The antibody Fv described here covers an arginine-rich surface on a flavin reductase from Micromonospora. The surface runs from a loop near the start of the target's sequence across neighbouring helices, where charged side chains sit beside a small hydrophobic patch. The heavy chain (HC) lies over the loop, the light chain (LC) faces the helices, and CDR-H3 reaches between them.

Here is the target: MADAVIHAPTRPTWLCRACGSPWPCLTRKRQLKVLFQCDAVRMRRHLVRYLADASADLGESSTRQLTERLLGWCDRPLPRPP

Here is the starting design: VH: EVQLVQSGAELKKPGESLKISCKASGYTFTYFDIVWVRQMPGEGLEWMGSIDTQTSYTRYSLSFEGRVTFSVDKSTTTAYLQWSSLKVSDSAIYYCARFSPGPDINAPGDPWGQGTLVTVSS VL: DIVMTQSPSSLSASVGDRVTITCRASQSIYSEVNWYQQKPGKAPKVLIYADDFLQSGIPSRFSGSGSGSHFTLTISSLQPEDFATYYCQETFDSSSYTFGQGTKVEIK

Predicted complex (target, then binder):
């Protein structure tokens, strides 16, 4: 665990509390990959249960985009830090 | 040191209002939720709800919705639990705790405040 | 609301015993159960979060497991400092985050 600052979301806005980017931000994606040891199936299962909350907070017209935002990164490599 | 320090014990009568506090220190207050938990004498823990300290968004458990109000003051890094009209059945210990917001799993319920004993009797 | 039912409600055990506490959810929640320890007159402290992650500073004799609607906390070799009350908590339904009723572990 290299990062002591947790990049957690705001409600109802779902922005990163630390950096203001749409949650999950790149830093939080890295944190979650470390925490789950890159187990994409387990990460998706953890995150998918919050999809309903995020959809309700942000509006149902964004459900496909929201699903991609919350889950689509789980099975892909992340950009390396500069 | 990360800590939550709650206000002191309260002795109140039914119908009175009350606001108790939970002062946070040692961390960035707006990065975590503050949650409230009730423990009635000799009983288990009851989830009351949470407040997003950055946006003031609240979620109350169904048992407590409409009965209590949560609030925060970012400038003093303090969370508040408030009743407009106390009942004898509100007599309990009330804990605040720092929680990662869902869907986050780091630091769940760490730390807890020391608890505030509220006694409501005629 | 999700009801979390712990079993047993209490138990007596000796130092060195293996202790297992179970928690059943009233519906399948798949995962996301925390475990807490509380000693008399003290605030609870987290032992296990998200089913099986061990909190920093908690001894490795504590472990969590389970999924769906059945979850367990295991203490592999009970120590004198482990006599306390233990609670599970579901963090699946953000409107309830329900605790179990507690399991008191007493010295035999």
């Amino acid at each position: 665990m290299a990062d002591a600052v947790i990049h957690a979301p705001t409600r109802p806005t779902w922005l990163c509390r630390a950096c203001g980017s749409p949650w999950p931000c790149l830093t939080r994606k890295r944190q979650l990959k470390v925490l789950f040891q890159c187990d994409a199936v387990r990460m998706r299962r953890h995150l998918v249960r919050y999809l309903a909350d995020a959809s309700a907070d942000l509006g149902e017209s964004s459900t496909r985009q929201l699903t991609e935002r919350l889950l689509g990164w789980c099975d892909r490599p992340l950009p390396r830090p500069p | 040191e990360v800590q939550l320090v709650q206000s002191g014990a309260e002795l109140k009568k039914p119908g009175e209002s009350l606001k108790i506090s939970c002062k946070a220190s040692g961390y960035t207050f707006t990065y975590f939720d503050i949650v409230w938990v009730r423990q009635m004498p000799g009983e288990g823990l009851e989830w009351m709800g949470s407040i997003d300290t950055q946006t003031s968004y609240t979620r109350y458990s169904l048992s407590f919705e409409g009965r209590v109000t949560f609030s925060v003051d970012k400038s003093t890094t303090t969370a508040y639990l408030q009743w407009s009209s106390l009942k004898v059945s509100d007599s309990a210990i009330y804990y605040c705790a720092r929680f990662s917001p869902g869907p986050d799993i780091n630091a769940p319920g760490d730390p807890w405040g020391q608890g505030t004993l509220v006694t409501v009797s005629s | 609301d999700i009801v979390m039912t712990q079993s047993p409600s209490s138990l007596s055990a000796s130092v060195g015993d293996r202790v297992t506490i179970t928690c059943r959810a009233s519906q399948s929640i798949y995962s996301e159960v925390n475990w807490y320890q509380q000693k008399p007159g003290k605030a609870p402290k987290v032992l296990i979060y998200a089913d099986d992650f061990l909190q920093s500073g908690i001894p490795s004799r504590f472990s969590g497991s389970g999924s769906g609607s059945h979850f367990t906390l295991t203490i592999s070799s009970l120590q004198p400092e482990d006599f306390a009350t233990y609670y599970c908590q579901e963090t699946f339904d953000s409107s309830s985050y329900t605790f179990g009723q507690g399991t008191k572990v007493e010295i035999k």

Every structure and outcome below is computed, by predicting the complex and assessing its interface, and none is measured. Binder residues carry HC or LC, and unprefixed residues belong to the target. Numbering is sequential along each chain. Each round modifies the baseline, meaning the best design so far.

Does HC Q54F/N106E push the predicted affinity up or down? Down, so the starting design remains the baseline. HC Q54, in CDR-H2, lies against T10 and R17 and hydrogen bonds to the R17 backbone. Phenylalanine has no polar group for that bond and keeps only the T10 contact. In CDR-H3, HC N106 rests on I6, which the glutamate only grazes. Either loss could account for the drop.

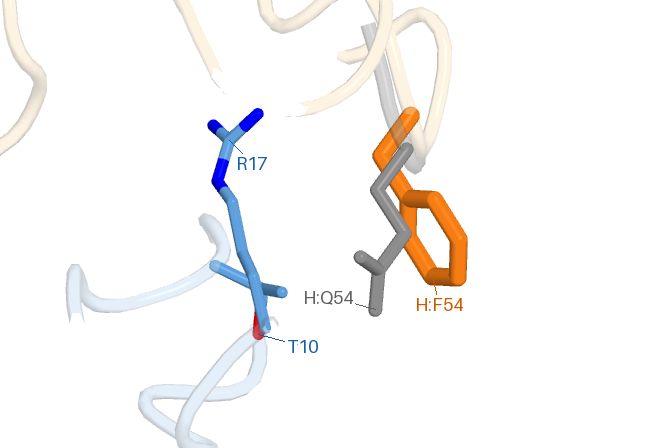
HC Q54F is shown beside T10 and R17, with the old side chain in gray, the new one in orange and the target's residues in blue. Here and below, any dashes link polar atoms that lie close in one sampled model; the text counts only contacts that most of the models share.

What does HC D104K do to the modelled affinity? It raises it, and the variant becomes the baseline. This is surprising, because HC D104 in CDR-H3 forms a salt bridge with R28, whereas the lysine merely brushes L35. The salt bridge from LC E32 to R49 also goes, as does the contact between HC P101 and P9. The contacts do not explain this gain.

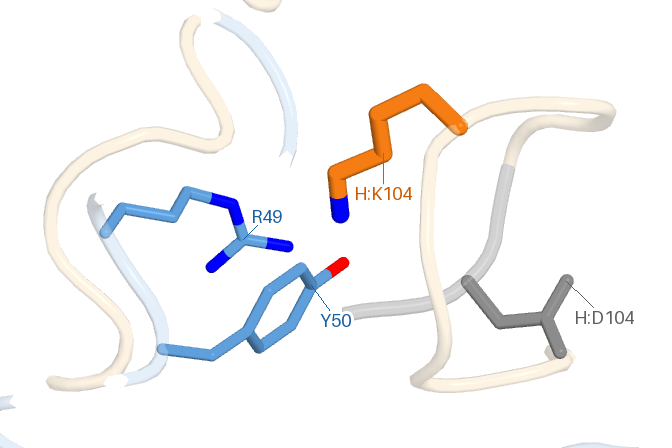
HC D104K is shown with R49 and Y50, the old binder laid onto the new pose.

What would you expect HC T55D/LC Y49F to do to binding strength? It is predicted to weaken it greatly, and both substitutions are dropped. HC T55 in CDR-H2 fits against T10 and R11 and hydrogen bonds to the R11 backbone, while the framework residue LC Y49 makes no consistent contact. The variant cannot be placed reliably on the target. Losing the threonine's fit seems the likelier cause, though the pair does not isolate it.

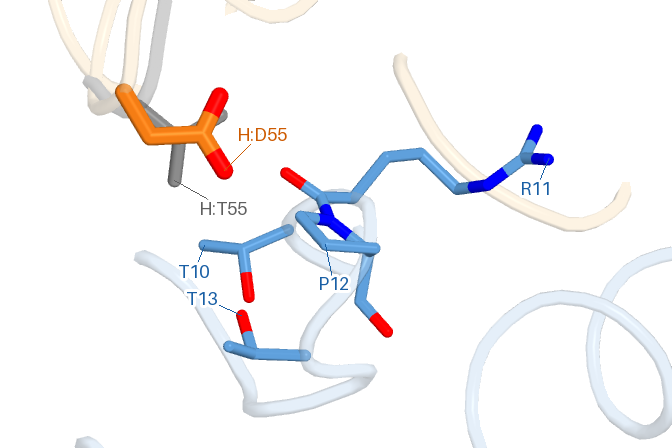
HC T55D is shown near T10, R11, P12 and T13, the variant laid onto the earlier design's pose.

What is the net effect of giving the baseline HC Y31N/LC Y97F? A large loss in predicted binding, so the baseline stands. The ring of HC Y31 in CDR-H1 lies on R17 and A18, and asparagine offers much less surface for that job. LC Y97 in CDR-L3, which loses its hydroxyl, only skims R49. No dependable complex emerges, so the new contacts are unknown.

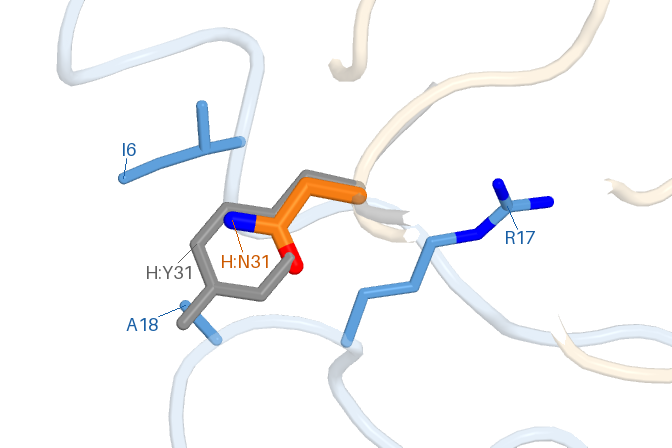
HC Y31N is shown with I6, R17 and A18, the variant overlaid on the earlier design's pose.

Is binding preserved, improved or reduced after LC D52E? Reduced, in the prediction, so the aspartate stays. Both acids form a salt bridge from CDR-L2 to R42, but with glutamate the neighbouring LC F53 loses its contact with that arginine. The extra methylene may hold R42 in a less suitable position. A renewed contact between HC P101 and P9 is evidently too little to compensate.

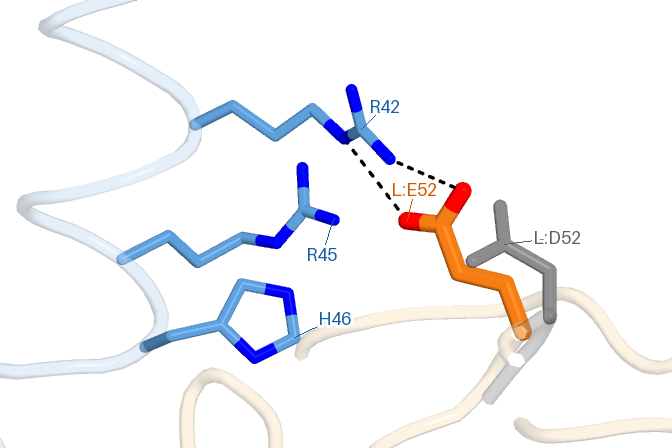
LC D52E is shown with R42, R45 and H46.

Quick question: does HC T55Y/LC D52Y make the binder bind better? No, it is predicted to bind far worse, and it is set aside. Bulky rings replace the threonine that bonds to the R11 backbone and the aspartate that pairs with R42. Crowding at the loop and a missing salt bridge are both plausible causes, but the variant has no trustworthy binding geometry to check them against.

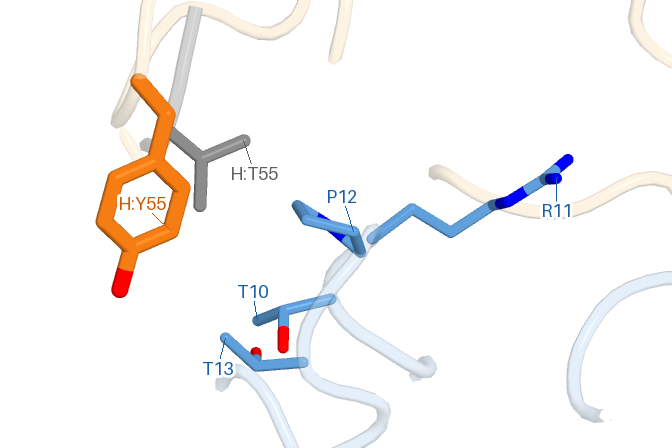
HC T55Y is shown alongside T10, R11, P12 and T13.

Which way does HC I105P push the computed affinity? Down, leaving the baseline as it is. Here HC I105 leans on R28, while proline contacts I6 instead. Proline also restricts the backbone and removes its amide hydrogen, so it may bend CDR-H3 in a way that suits the present loop, with HC K104 next door, less well.

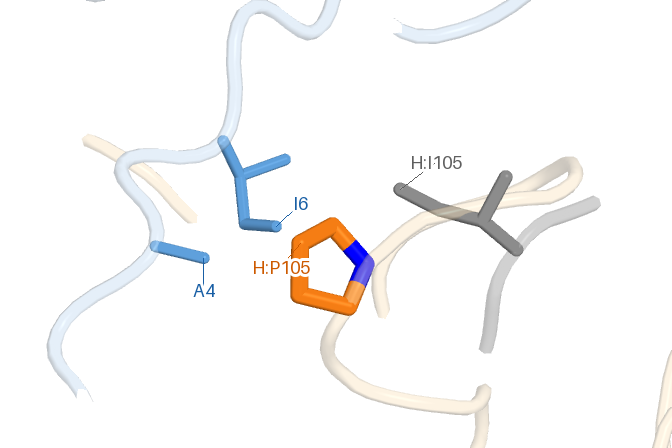
HC I105P is shown with A4 and I6, the old binder laid onto the new pose.

What does HC Y31G/LC T91S do to affinity for the target? It sharply reduces the predicted affinity, and neither substitution is kept. Glycine removes the ring that covers R17 and A18. Serine trims a methyl group from LC T91, a CDR-L3 residue whose backbone bonds to R49. The missing ring is the more obvious suspect, but the complex is too uncertain to confirm it.

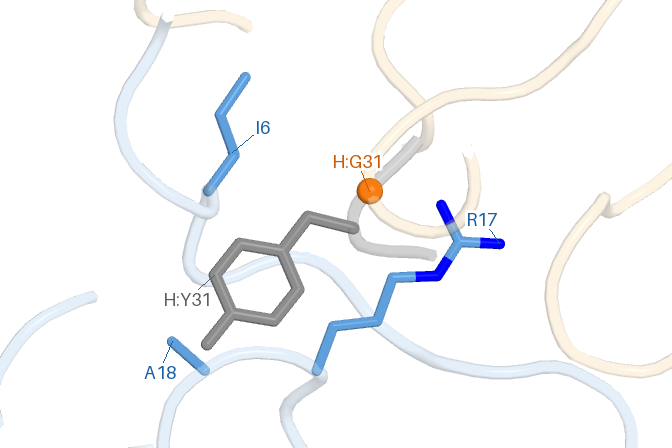
HC Y31G is shown with I6, R17 and A18.

What should HC F32L/LC D93N do to binding strength? It is predicted to strengthen it, and both substitutions join the baseline. In CDR-H1, leucine keeps the hydrophobic contact with I6 but loses the backbone hydrogen bond to R17, and HC P101 leaves R17 too. LC position 93, in CDR-L3, has no lasting target contact before or after. However, LC S31 gains a hydrogen bond to the R45 backbone, which suggests a subtle resettling of the interface. Neither substitution can take the credit alone.

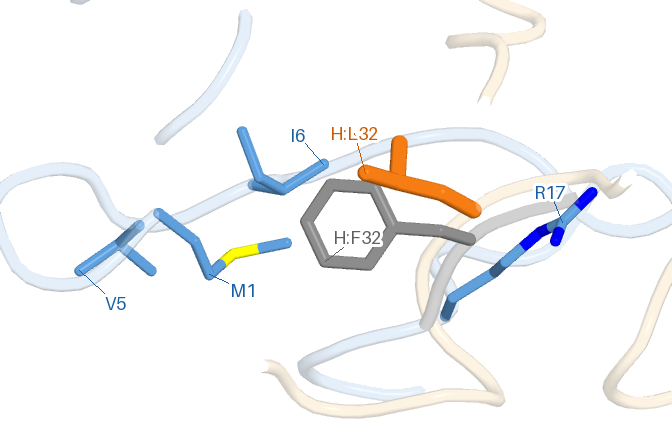
HC F32L is shown with M1, V5, I6 and R17.

What is the net effect of HC T53W? A large loss in modelled binding, so the threonine stays. HC T53 in CDR-H2 hardly reaches R17, yet with tryptophan there the binder finds no convincing placement. The large ring may displace its neighbours HC D52 and HC Q54, both of which grip R17.

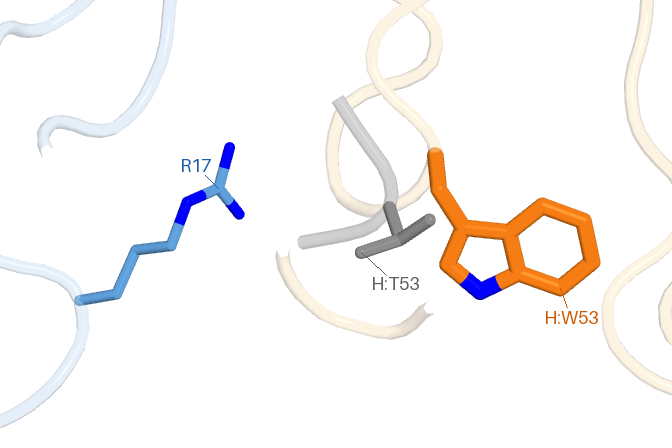
HC T53W is shown beside R17.

Is binding preserved, improved or reduced following HC L32M/T55I? Greatly reduced, by prediction, and the pair is discarded. Flexible methionine replaces the leucine on I6. Isoleucine is branched like threonine but has no hydroxyl to offer the R11 backbone. The new contacts cannot be read reliably, though that lost hydrogen bond would fit the other HC T55 variants too.

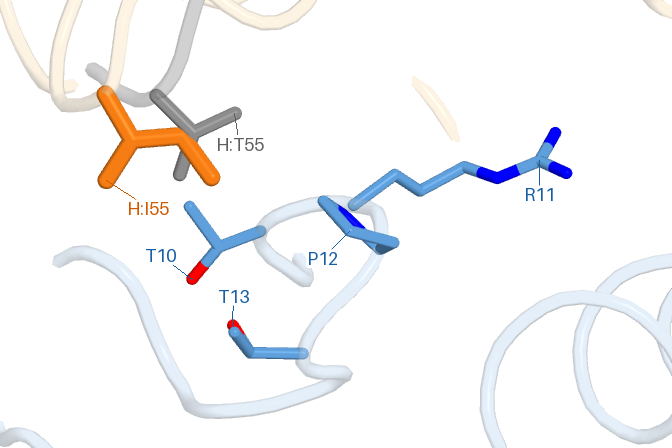
HC T55I is shown with T10, R11, P12 and T13.

Does HC Y31E/LC F92Q make the binder bind better? No, computed binding is far worse, and the baseline holds. An acid might look like a good partner for R17, but the glutamate settles on I6, giving up the tyrosine's contacts with R17 and A18. In CDR-L3, LC F92 lies against R49, which glutamine only grazes. LC S31 also lets go of R45, although LC E32 regains its salt bridge to R49. Broad rings may suit these arginines better than flexible polar side chains do.

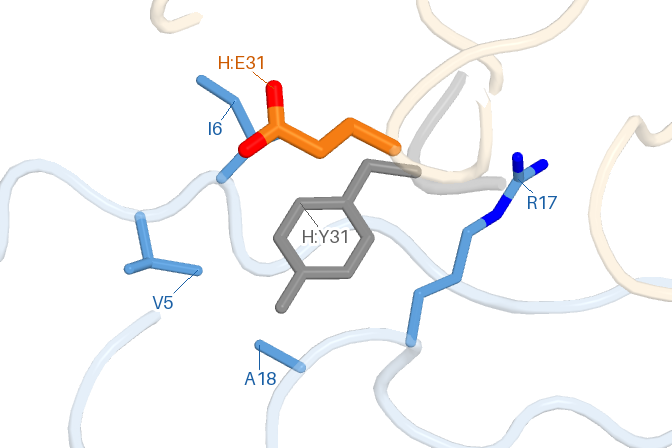
HC Y31E is shown with V5, I6, R17 and A18.

Does HC K104D/I105P push the predicted affinity up or down? Up, and both substitutions enter the baseline. By now the lysine only skims R28 and L35, and the isoleucine hardly meets R28. The restored aspartate rests against R28, without its original salt bridge, while proline has no consistent target contact and LC S31 loses some contact with R45. Proline was unfavourable beside lysine on an earlier baseline, so its effect probably depends on context. Here it may shape the loop to present the aspartate to R28.

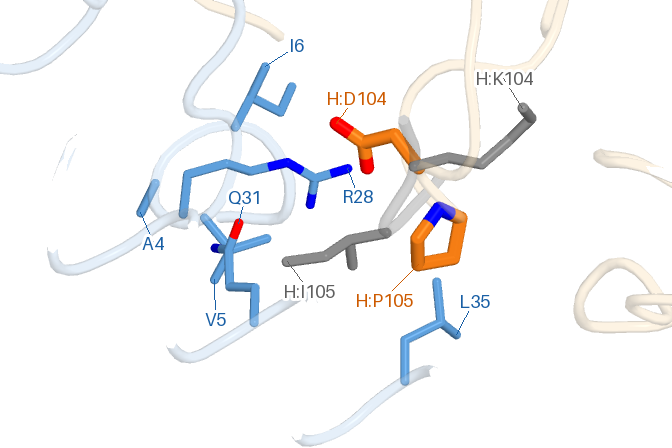
HC K104D/I105P is shown with A4, V5, I6, R28, Q31 and L35.

What does HC L32F/S100V do to the modelled affinity? It reduces it greatly, so neither is carried forward. Phenylalanine recovers the backbone bond to R17 but leaves I6. Valine takes up I6, whereas HC S100 in CDR-H3 only brushed A8. The binder shifts on the target: HC P101 trades its Y50 hydrogen bond for contacts with A8 and R17, HC P103 moves from F36 to W14, and LC Y30 leaves V48. The weakened hold on the helices may explain the loss.

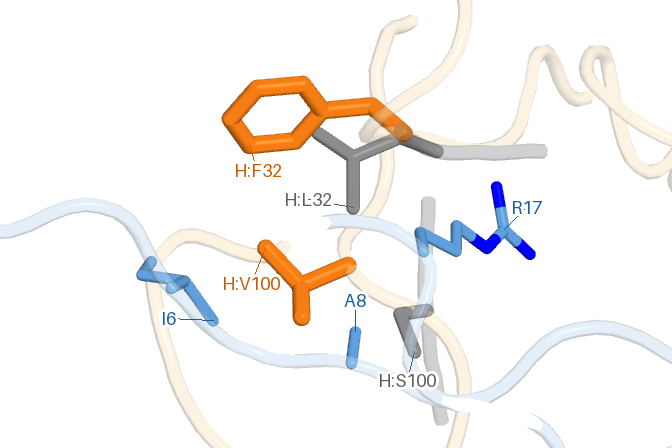
HC L32F/S100V is shown with I6, A8 and R17.

What would you expect LC Y30F to do to binding, if anything? Probably nothing, according to the prediction, and the baseline keeps its tyrosine. Either ring in CDR-L1 sits on V48, so the hydroxyl seems dispensable. HC P101 picks up A8 and P9, and the HC G102 backbone bonds to Y50, without an evident benefit.

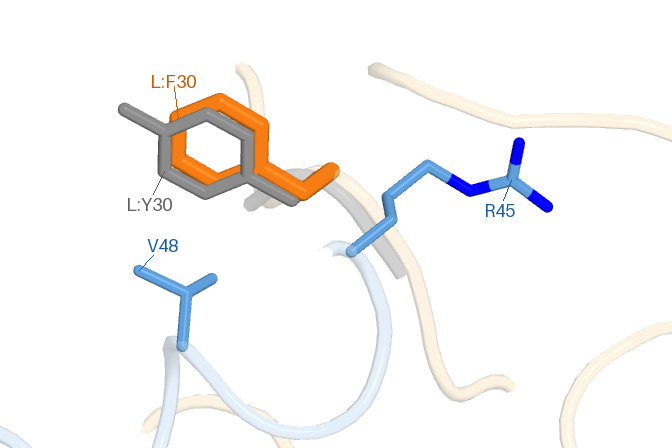
LC Y30F is shown with R45 and V48.

What is the net effect of HC Y57F? Essentially none on predicted binding, so the baseline is unchanged. This CDR-H2 ring stays against R11 and P12 but loses its hydrogen bond to the target's D57. A new salt bridge between HC R59 and D53 may make up the difference.

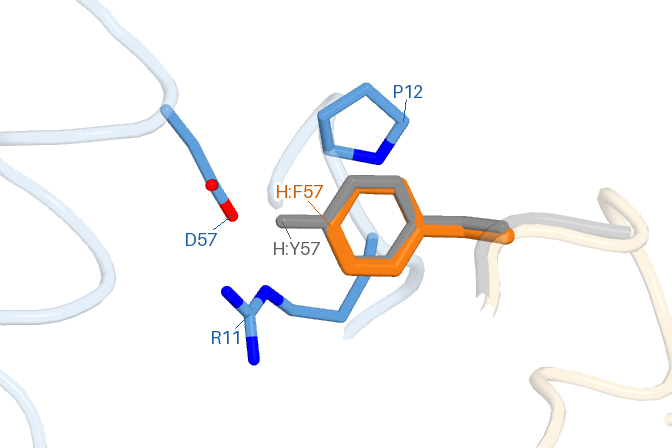
HC Y57F is shown with the target's R11, P12 and D57.

Is binding preserved, improved or reduced with HC Y27F/LC Y30K? Predicted binding is much reduced, and the variant is dropped. HC Y27 in CDR-H1 has no regular target contact, while LC Y30 covers V48. Lysine removes that ring and brings a positive charge close to several arginines. Repulsion is a reasonable guess, but no reliable complex supports it, and the HC substitution could contribute.

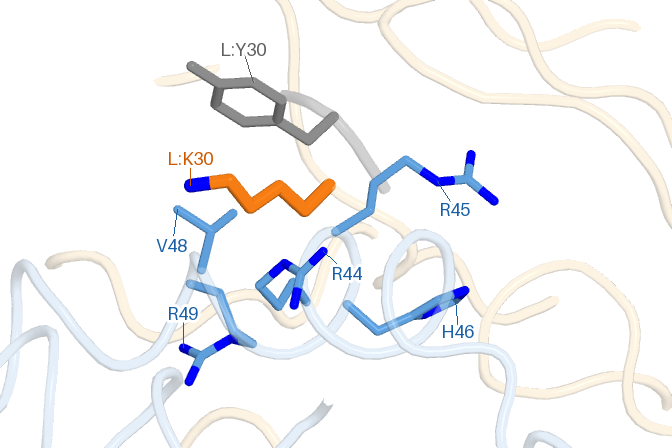
LC Y30K is shown with R44, R45, H46, V48 and R49, the variant laid onto the earlier design's pose.

Quick question: does LC E32Y improve binding? No, it is predicted to bind worse, and glutamate stays. LC E32 in CDR-L1 touches H46 and R49 and hydrogen bonds to H46. Tyrosine contacts R45, H46 and R49 and bonds to the backbone there. Yet three hydrogen bonds vanish elsewhere: HC P101 to Y50, LC S31 to R45 and LC Y97 to R49. Those losses, plus the removal of an acid from a basic surface, probably outweigh the local gains.

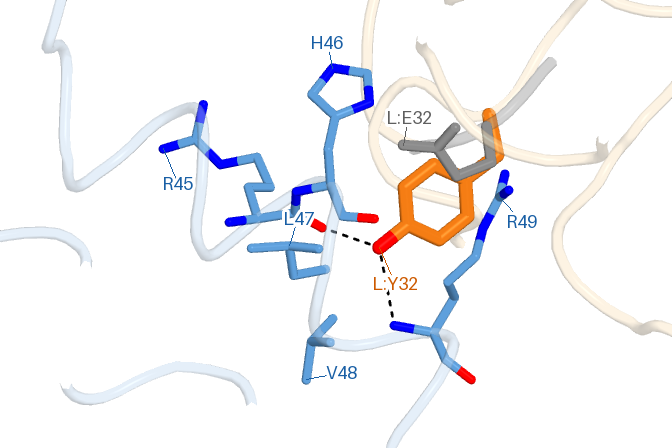
LC E32Y is shown with R45, H46, L47, V48 and R49.

The best design overall is the baseline that emerges from the HC K104D/I105P round. With HC position 104 back to aspartate, it differs from the start by HC F32L/I105P and LC D93N. It is predicted to bind far better than the starting design, and its interface is modelled with confidence.

Here is its sequence: VH: EVQLVQSGAELKKPGESLKISCKASGYTFTYLDIVWVRQMPGEGLEWMGSIDTQTSYTRYSLSFEGRVTFSVDKSTTTAYLQWSSLKVSDSAIYYCARFSPGPDPNAPGDPWGQGTLVTVSS VL: DIVMTQSPSSLSASVGDRVTITCRASQSIYSEVNWYQQKPGKAPKVLIYADDFLQSGIPSRFSGSGSGSHFTLTISSLQPEDFATYYCQETFNSSSYTFGQGTKVEIK

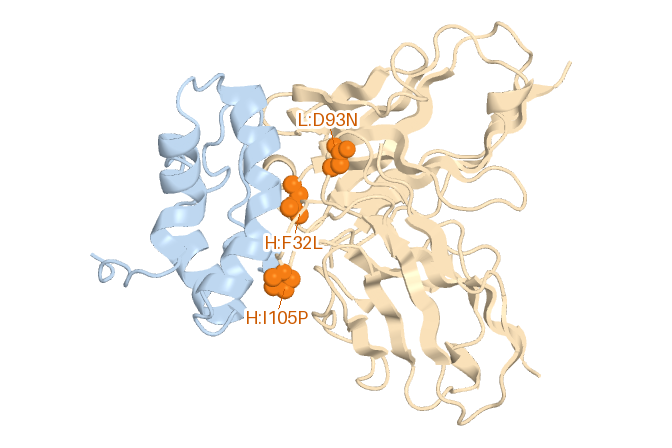
The whole final complex is shown with the target in pale blue, the binder in pale orange and the side chains that differ from the start as orange spheres.

So what does this target want from a binder? On its loop, the predictions favor a close fit around R17 and R11. The acids HC D33 and HC D52 pair with R17, though neither was varied. HC Q54 and HC T55 supply polar groups for the target's backbone, HC Y31 lays a ring over R17 and A18, and HC L32 offers hydrophobic surface to I6. Every variant replacing HC Y31 or HC T55 fares far worse, although each carries a second substitution.

On the helices, the predictions favor acids beside aromatic rings: a short aspartate at LC 52 with LC F53 for R42, and LC E32 with LC F92 around H46 and R49. At LC 30 and HC 57, tyrosine and phenylalanine serve about equally. In CDR-H3, HC D104 and HC P105 are favored together near R28, so neighbouring loop residues are best judged in combination. The predictions argue against bulk at HC 53, against replacing LC E32 with a ring and, less certainly, against a positive charge at LC 30. Extra contacts at one position appear to be a poor trade when they cost hydrogen bonds across the rest of the interface.